User: What chemical problem does this site on the sporulation protein YabP, from Eubacteriales, pose for a minibinder?

Target sequence: MEEKIKQRRSHRLNMEDRKRLEMTGISDVISFDLNKILLETDYGVITVKGDNLHVNRLSVEKGELDIDGSIQSLEYSEVSSFGKKGESFFSRLMR

Starting binder: MSVAEELARELAAELAKYGVRPDLEKATPVLREFLEAEEIEMEDFTAEARRLASGIEDPEERERAVRALEKFFVKSQFRYARRAREARQ

The predicted pose of the binder on its target:
């Protein structure tokens, strides 16, 4: 009998010229502004910072999101929800 | 109330800030098509947002309204799609 194993979604990033970012494994859009986008993945929260950031295409079923604009930085943050139950540590820290 | 009707009401609330009231009976079927699509090109939603905001006379307010609708749509799409899947079981 096969056990059901908790599987994390494959997460990939492809960036071209710091102007276009194509992503997979996106499970939620936490926030979205012209200068900053916060996205949830099974591997952490991504903060994308830049200018004139816009969504070009999305697919919720596939977990895909393409953005364009001027990209300055990408940063991952750990969120305790990936490994354990409990209140979101991220929301308390990011007040 | 259906997920499409909830989304239509929320978008109408955004437009109300600019003094525009969309026809919810006409908007709901269009939004349902977006919710049922497996993949969305944002240009398609932006065109609909511009039509919904066309009653705003001030060009700068109209542009802000279109951007607000886009932001709201992107953020809500993951939430609404998840709810629709859970409801189907």
């Amino acid at each position: 009998m096969e056990e059901k194993i908790k599987q994390r979604r494959s997460h990939r990033l492809n960036m071209e010229d710091r102007k276009r970012l194509e992503m997979t494994g996106i499970s939620d859009v936490i926030s979205f502004d012209l200068n900053k986008i916060l996205l949830e993945t099974d591997y952490g929260v991504i903060t994308v910072k830049g200018d004139n950031l816009h969504v070009n295409r999305l697919s919720v079923e596939k977990g895909e999101l393409d953005i364009d604009g001027s990209i300055q930085s990408l940063e991952y943050s750990e969120v305790s929800s990936f490994g354990k139950k409990g209140e979101s540590f991220f929301s308390r820290l990011m007040r | 109330m259906s997920v499409a009707e909830e989304l239509a009401r929320e978008l109408a609330a955004e437009l109300a800030k600019y003094g525009v009231r969309p026809d919810l009976e006409k908007a709901t079927p269009v939004l349902r098509e977006f919710l049922e699509a497996e993949e969305i090109e944002m240009e398609d939603f932006t065109a609909e947002a511009r039509r919904l905001a066309s009653g705003i006379e001030d060009p700068e307010e109209r542009e802000r309204a279109v951007r607000a609708l886009e932001k709201f749509f992107v953020k809500s799409q993951f939430r609404y799609a998840r709810r629709a899947r859970e409801a189907r079981q």

Model: The site is mostly strands, with oily side chains lying among charged ones. A binder has to cover the former and accommodate the latter, while finding hydrogen-bond partners for exposed backbone. All structures and binding effects here are computed, not measured, and may be mistaken.

User: The first round changes serine-free helix 3 of the binder: glutamate 43 to serine. Glu43 has no lasting target contact. Is the substitution predicted to raise, lower or preserve binding?

Model: Preserve it. Ser43 only grazes the target's Asn56, so this side chain probably contributes little. The starting binder remains the parent sequence, the best so far, on which each round builds.

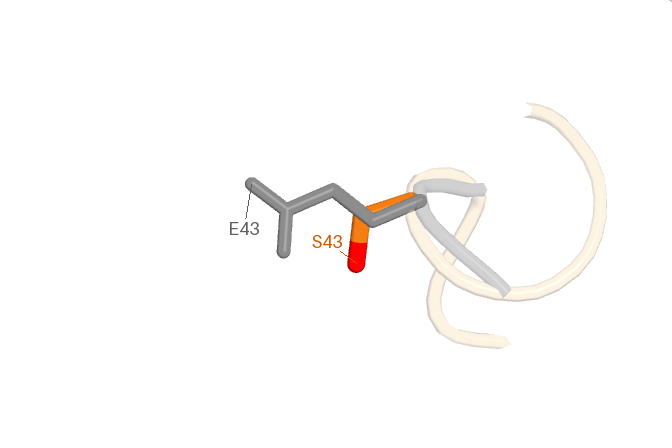
Glutamate 43 to serine, with the old side chain gray and the new one orange; target residues, blue in the close-ups, are too distant to appear here. Each close-up shows one of several predicted models, with close polar atoms joined by dashes; some don't hold up in repeat predictions, and the text doesn't count them.

User: The binder's loop residue Glu41 rests against the target's Arg57. Is predicted binding worse after glutamate 41 to histidine?

Model: No, it is better, and His41 joins the parent sequence. It touches the same arginine. The contacts alone don't explain the gain, though a flat ring may sit well against arginine's flat guanidinium group.

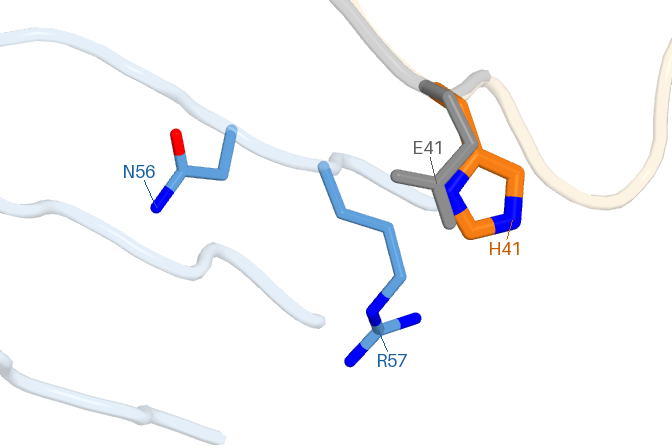
Glutamate 41 to histidine, with the target's Asn56 and Arg57.

User: Lys75, in the binder's helix 4, brushes the target's Val29 and Ile30. Would a lysine 75 to arginine variant be expected to outcompete the parent sequence?

Model: Plausibly not; they look evenly matched. Arg75 keeps the charge and adds just a glancing contact with the target's Ser31, apparently too little to matter. Lysine stays.

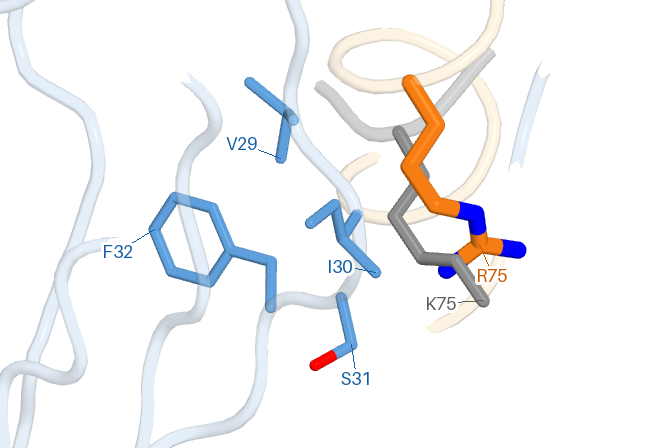
Lysine 75 to arginine, with the target's Val29, Ile30, Ser31 and Phe32.

User: In helix 4, Phe78 lies against the target's Ile26, Ser27, Asp28, Val29, Leu58 and Val60, Ala81 against its Val60, and Arg85 against its Glu61. Do phenylalanine 78 to tryptophan, alanine 81 to glutamine and arginine 85 to tyrosine together make a poorer predicted binder?

Model: Yes, a far poorer one, with no reliable placement on the target. Tryptophan may be too bulky for the space phenylalanine fills, but no single substitution can be blamed. None is kept.

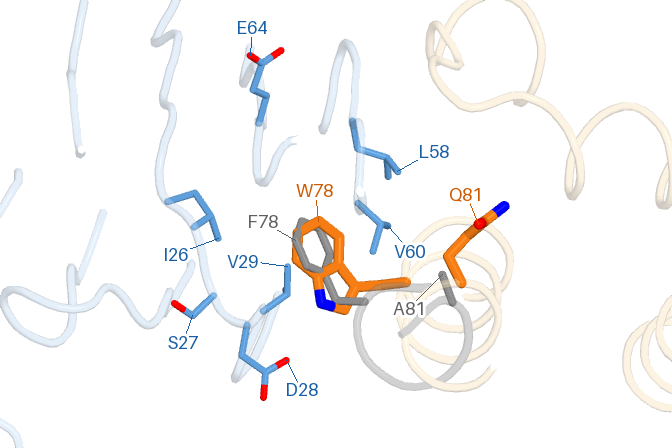
Phenylalanine 78 to tryptophan and alanine 81 to glutamine, with the target's Ile26 to Val29, Leu58, Val60 and Glu64.

User: Consider isoleucine 40 to lysine, lysine 75 to serine and glutamine 89 to isoleucine. Loop residue Ile40 contacts the target's Leu58 and hydrogen-bonds to it, backbone to backbone. Lys75 grazes the target's Val29 and Ile30, and the terminal Gln89 has no steady partner. Does predicted binding rise, fall or hold?

Model: It falls sharply, leaving no trustworthy bound arrangement, so the parent sequence stands. A charge against the target's oily Leu58 is a reasonable suspect, although this round cannot separate the substitutions.

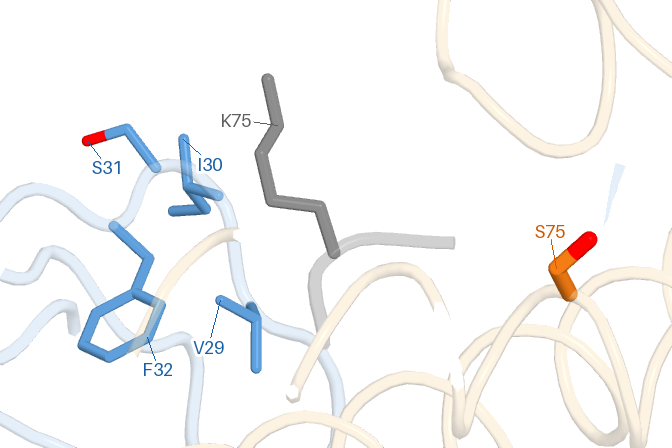
Lysine 75 to serine, with the variant overlaid on the earlier design's pose beside the target's Val29 to Phe32.

User: The binder's Phe78 spans the target's Ile26 to Val29, Leu58 and Val60. Is modelled binding worse after phenylalanine 78 to glutamine alone?

Model: Yes, much worse, and it is discarded. Gln78 touches the target's Val29 and hydrogen-bonds to its backbone and to Asp28. However, the binder's Met42 and Gln77 lose the target's Leu58, and its Val74 loses the target's Val55. The new polar bonds seem a poor trade for a ring that supports the surrounding hydrophobic contacts.

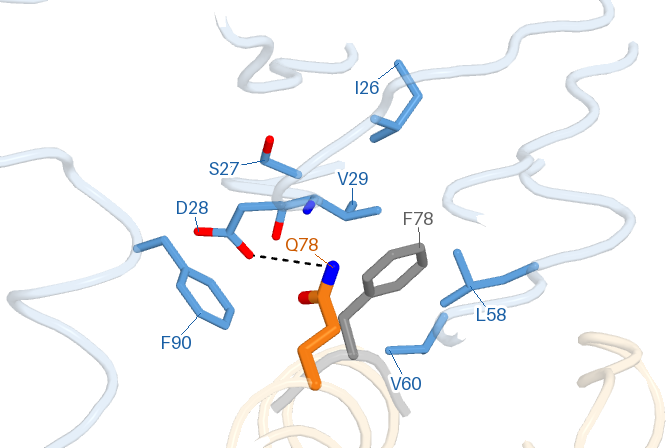
Phenylalanine 78 to glutamine, with the target's Ile26 to Val29, Leu58, Val60 and Phe90.

User: The binder's Arg85 leans on the target's Glu61. Would arginine 85 to lysine be expected to outcompete the parent sequence?

Model: Plausibly not; the two look level. Lys85 forms a salt bridge with that glutamate, while the binder's Lys71 loses contact with the target's Phe32. These may offset each other, or an exposed ion pair may be worth little. Arginine stays.

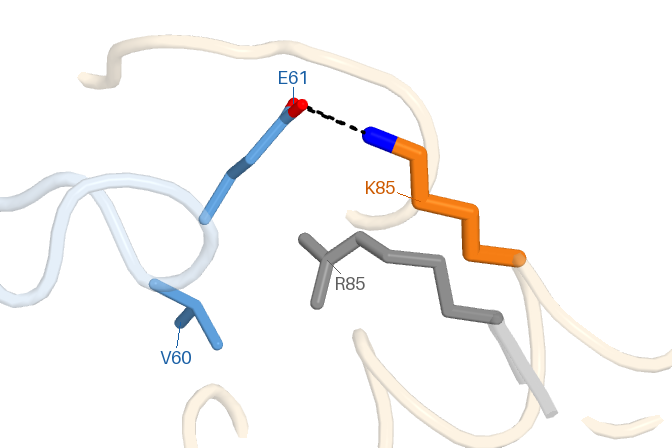
Arginine 85 to lysine, with the target's Val60 and Glu61.

User: Lys71, in helix 4, touches the target's Phe32 and forms a salt bridge with its Asp33. Does lysine 71 to leucine give a poorer predicted binder?

Model: Yes, a poorer one, and it is dropped. Leu71 meets the target's Ser31 and Phe32, and the binder shifts. Its Glu70 gains the target's Phe32, and its Lys75 bonds to the target's Asp28 and Val29 backbone. Meanwhile its Ile40 and Met42 stop packing against the target's Leu58, and its Val74 leaves the target's Val55. That lost hydrophobic contact may outweigh the gains.

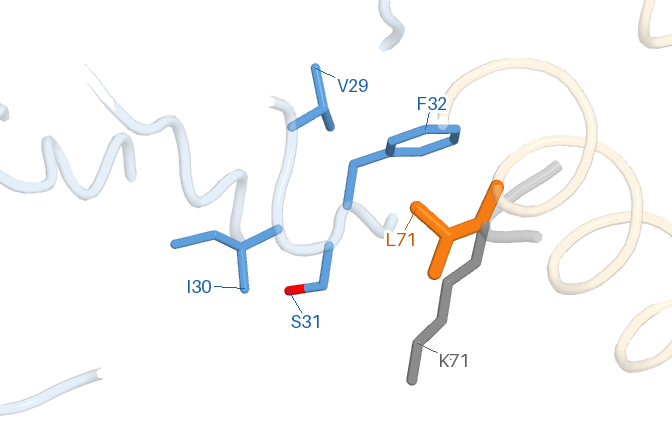
Lysine 71 to leucine, with the old binder overlaid on the new pose beside the target's Val29 to Phe32.

User: Consider histidine 41 to aspartate, where the binder's ring lies against the target's Arg57. Should that raise, lower or preserve predicted binding?

Model: Lower it, so histidine stays. Asp41 loses the arginine and only skims the target's Asn56, while the binder's Glu38 sits near the like-charged target Glu61. Since both acids trail histidine here, packing probably matters more than opposite charge.

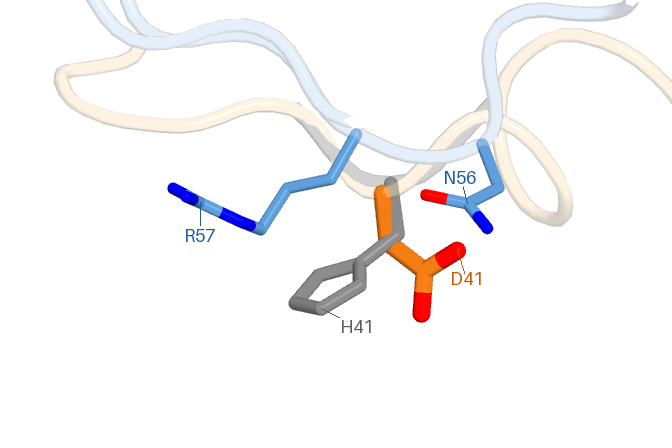
Histidine 41 to aspartate, with the target's Asn56 and Arg57.

User: Glu39, in the same binder loop, lies along the target's Arg57 and makes a salt bridge with it. Is predicted binding worse after glutamate 39 to glycine?

Model: Yes, far worse, and it is not kept. Gly39 makes only faint contact with the target's Leu58 and Ser59, and the binder's Glu38 again nears the target's Glu61. Losing the ion pair and its packing is the likely cost, perhaps with added loop flexibility.

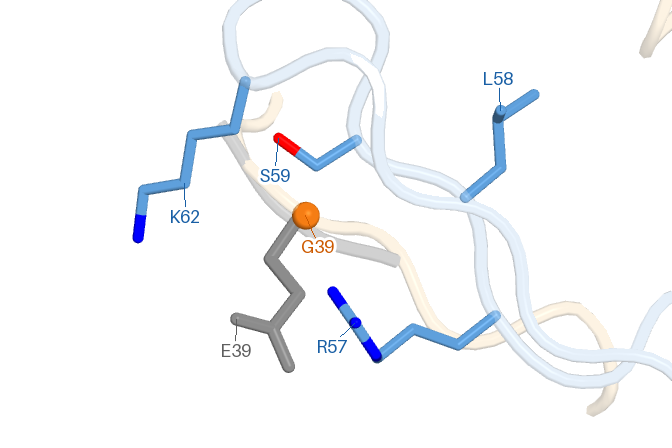
Glutamate 39 to glycine, with the target's Arg57, Leu58, Ser59 and Lys62.

User: Would glutamate 39 to proline, replacing that same partner of the target's Arg57, be expected to outcompete the parent sequence?

Model: No, plausibly it would lose by a wide margin. Pro39 rests on the target's Ser59. The binder's Glu38 trades its backbone hydrogen bond to that serine for side-chain contacts and approaches the target's Glu61. Binder Met42 loses target Leu58, and binder Arg82 loses a hydrogen bond to target Ser27. With flexible and rigid replacements both faring badly, the missing arginine pairing is the simplest explanation. Glutamate stays.

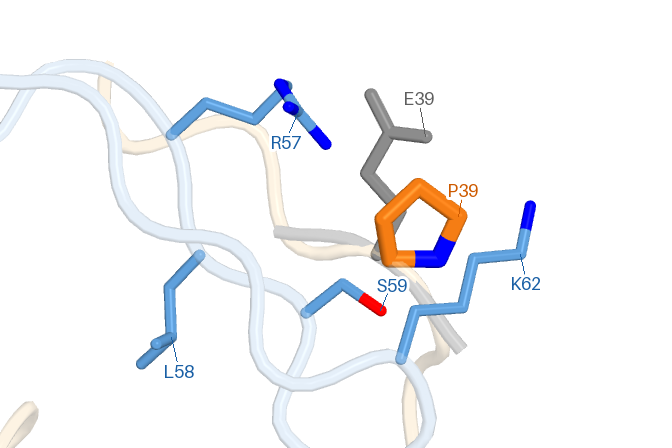
Glutamate 39 to proline, with the target's Arg57, Leu58, Ser59 and Lys62.

User: The binder's Ile40 meets the target's Leu58 through both side chain and backbone. Does isoleucine 40 to arginine make a poorer predicted binder?

Model: Yes, far poorer, with no dependable pose, so it is set aside. This lone substitution echoes the round that included Lys40, suggesting that a long, charged side chain is unwelcome against that leucine.

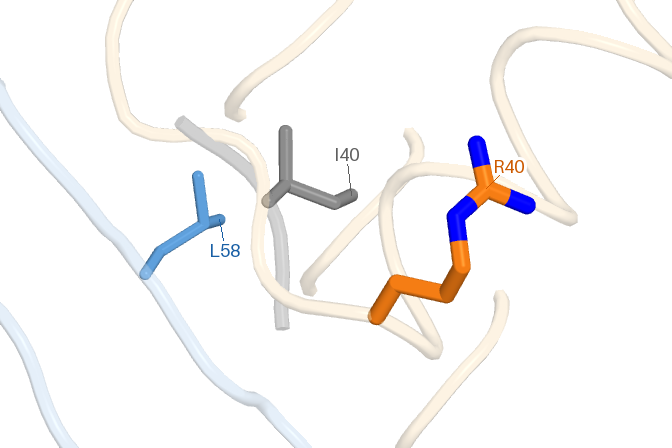
Isoleucine 40 to arginine, with the variant overlaid on the earlier design's pose beside the target's Leu58.

User: Consider lysine 71 to glutamate. The binder's lysine contacts the target's Phe32 and pairs with its Asp33. Does predicted binding rise, fall or hold?

Model: It rises, and Glu71 enters the parent sequence. It keeps the Phe32 contact without the salt bridge, so losing that bridge is unlikely to explain leucine's result alone. The contacts don't reveal why glutamate helps.

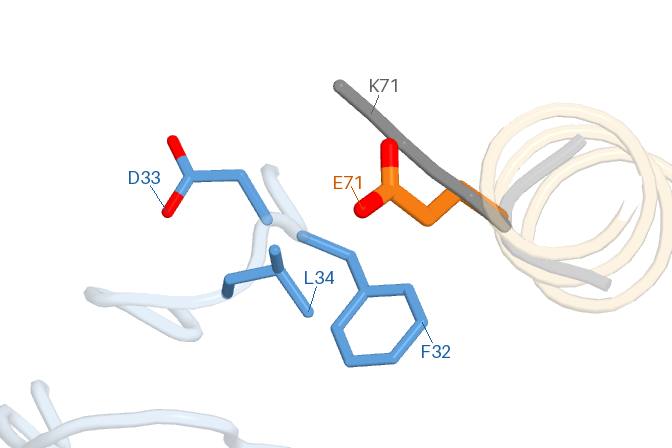
Lysine 71 to glutamate, with the target's Phe32, Asp33 and Leu34.

User: In helix 4, Phe78 covers the target's Ile26 to Val29, Leu58 and Val60, Ala81 touches its Val60, and Arg82 pairs with its Asp28. Is modelled binding worse after phenylalanine 78 to tyrosine, alanine 81 to glutamine and arginine 82 to glutamate?

Model: Yes, much worse, and none is retained. Tyr78 loses the target's Ile26 and Leu58, Gln81 still touches its Val60, and Glu82 has no steady partner. A hydroxyl in an oily patch and the broken salt bridge could both contribute, but neither is isolated.

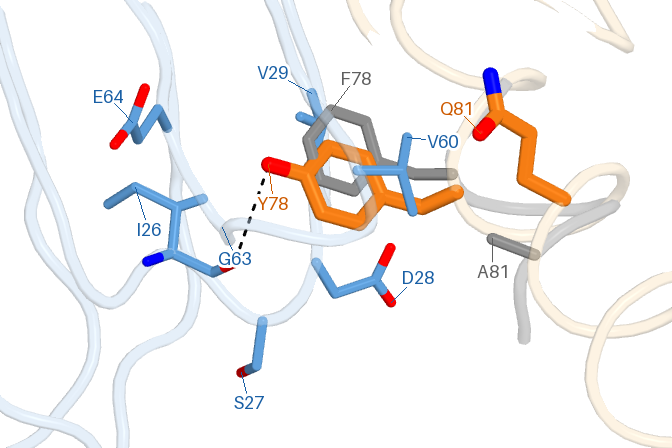
Phenylalanine 78 to tyrosine and alanine 81 to glutamine, with the target's Ile26 to Val29, Val60, Gly63 and Glu64.

User: Would phenylalanine 78 to methionine, replacing the ring on that same target patch, be expected to outcompete the parent sequence?

Model: No, plausibly it would lose, though less heavily than glutamine does. Met78 retains only the target's Val29 and Val60, and the binder's Met42 loses the target's Leu58. Oiliness seems to help, but phenylalanine's shape covers more, and it stays.

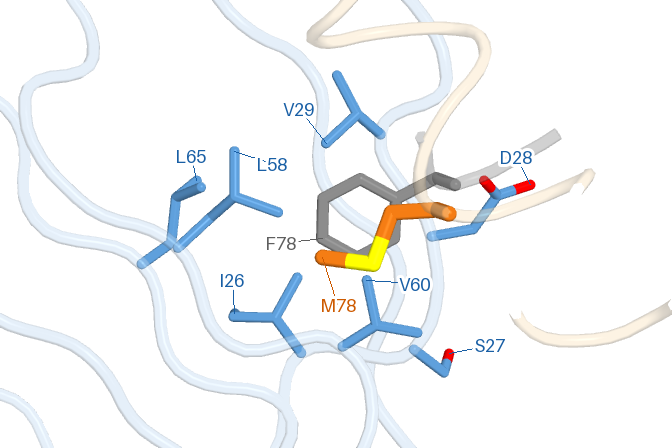
Phenylalanine 78 to methionine, with the target's Ile26 to Val29, Leu58, Val60 and Leu65.

User: The binder's Ala81 sits against the target's Val60. Does alanine 81 to tyrosine give a poorer predicted binder?

Model: No, an equivalent one, so alanine stays. Tyr81 keeps that contact and reaches the target's Glu61. The position seems to have room for bulk without rewarding it.

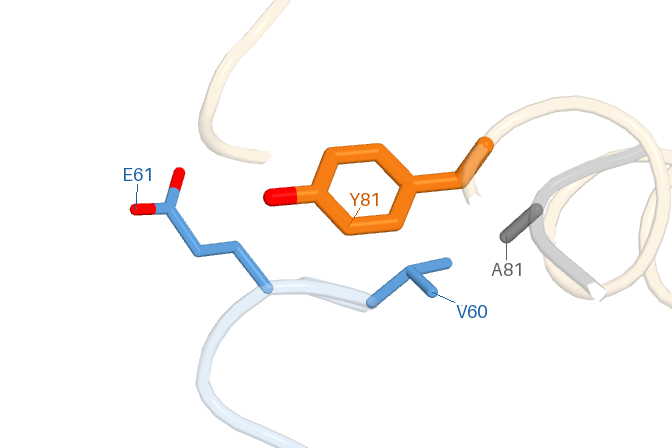
Alanine 81 to tyrosine, with the target's Val60 and Glu61.

User: Consider arginine 67 to glutamine, glutamine 77 to methionine and alanine 84 to arginine, all in helix 4. Arg67 hydrogen-bonds to the target's His54, Gln77 touches its Leu58, and Ala84 has no lasting contact. Do they raise, lower or preserve predicted binding?

Model: Raise it, and all three are carried forward. Gln67 rests on the target's Leu34, Met77 on its Leu58, and Arg84 forms a salt bridge with its Glu61. Binder Met42 loses target Leu58, and binder Phe78 loses target Ser27. An oilier partner for the leucine and a new ion pair could each help, but the credit cannot be divided.

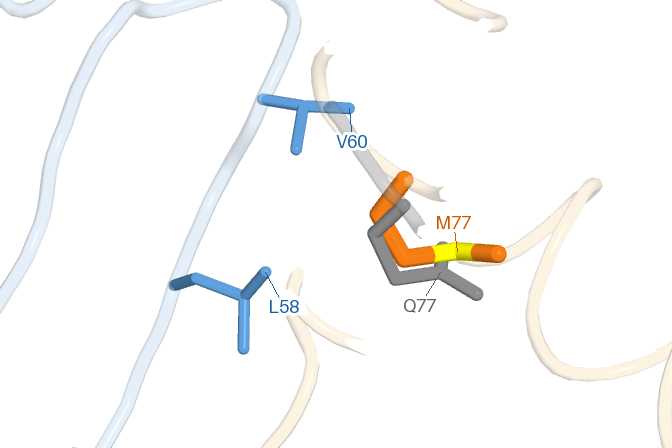
Glutamine 77 to methionine, with the target's Leu58 and Val60.

User: Which design is best overall?

Model: That last one, carrying His41, Gln67, Glu71, Met77 and Arg84. It is predicted to bind far better than the starting binder, with a confidently modelled interface.

Final binder: MSVAEELARELAAELAKYGVRPDLEKATPVLREFLEAEEIHMEDFTAEARRLASGIEDPEERERAVQALEEFFVKSMFRYARRRREARQ

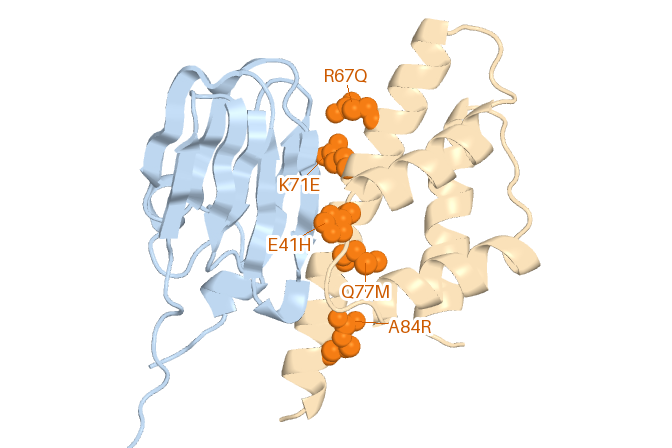
The whole final complex, with the target pale blue, the binder pale orange and side chains that differ from the start as orange spheres.

User: What does this target want from a binder?

Model: The predictions favor a binder segment running along the target's Asn56 to Ser59, held by backbone hydrogen bonds from Glu38, Ile40 and Met42. Within it, they favor glutamate at 39 and histidine at 41 for the target's Arg57, and isoleucine at 40 for its Leu58.

In helix 4, they favor phenylalanine at 78, against the target's Ile26, Val29, Leu58, Val60 and Leu65, with hydrophobic Val74 and Met77 alongside. Glutamate is preferred at 71, by the target's Phe32. Binder arginines at 82, 84 and 88 pair with the target's acids, although their separate worth, like that of Gln67 and Met77, is untested. Binder positions 43, 75, 81 and 85 tolerate the single substitutions tried.

The predictions argue against glycine or proline at binder position 39, a positive charge at 40, aspartate at 41, leucine at 71, and any tested replacement for Phe78, most clearly glutamine.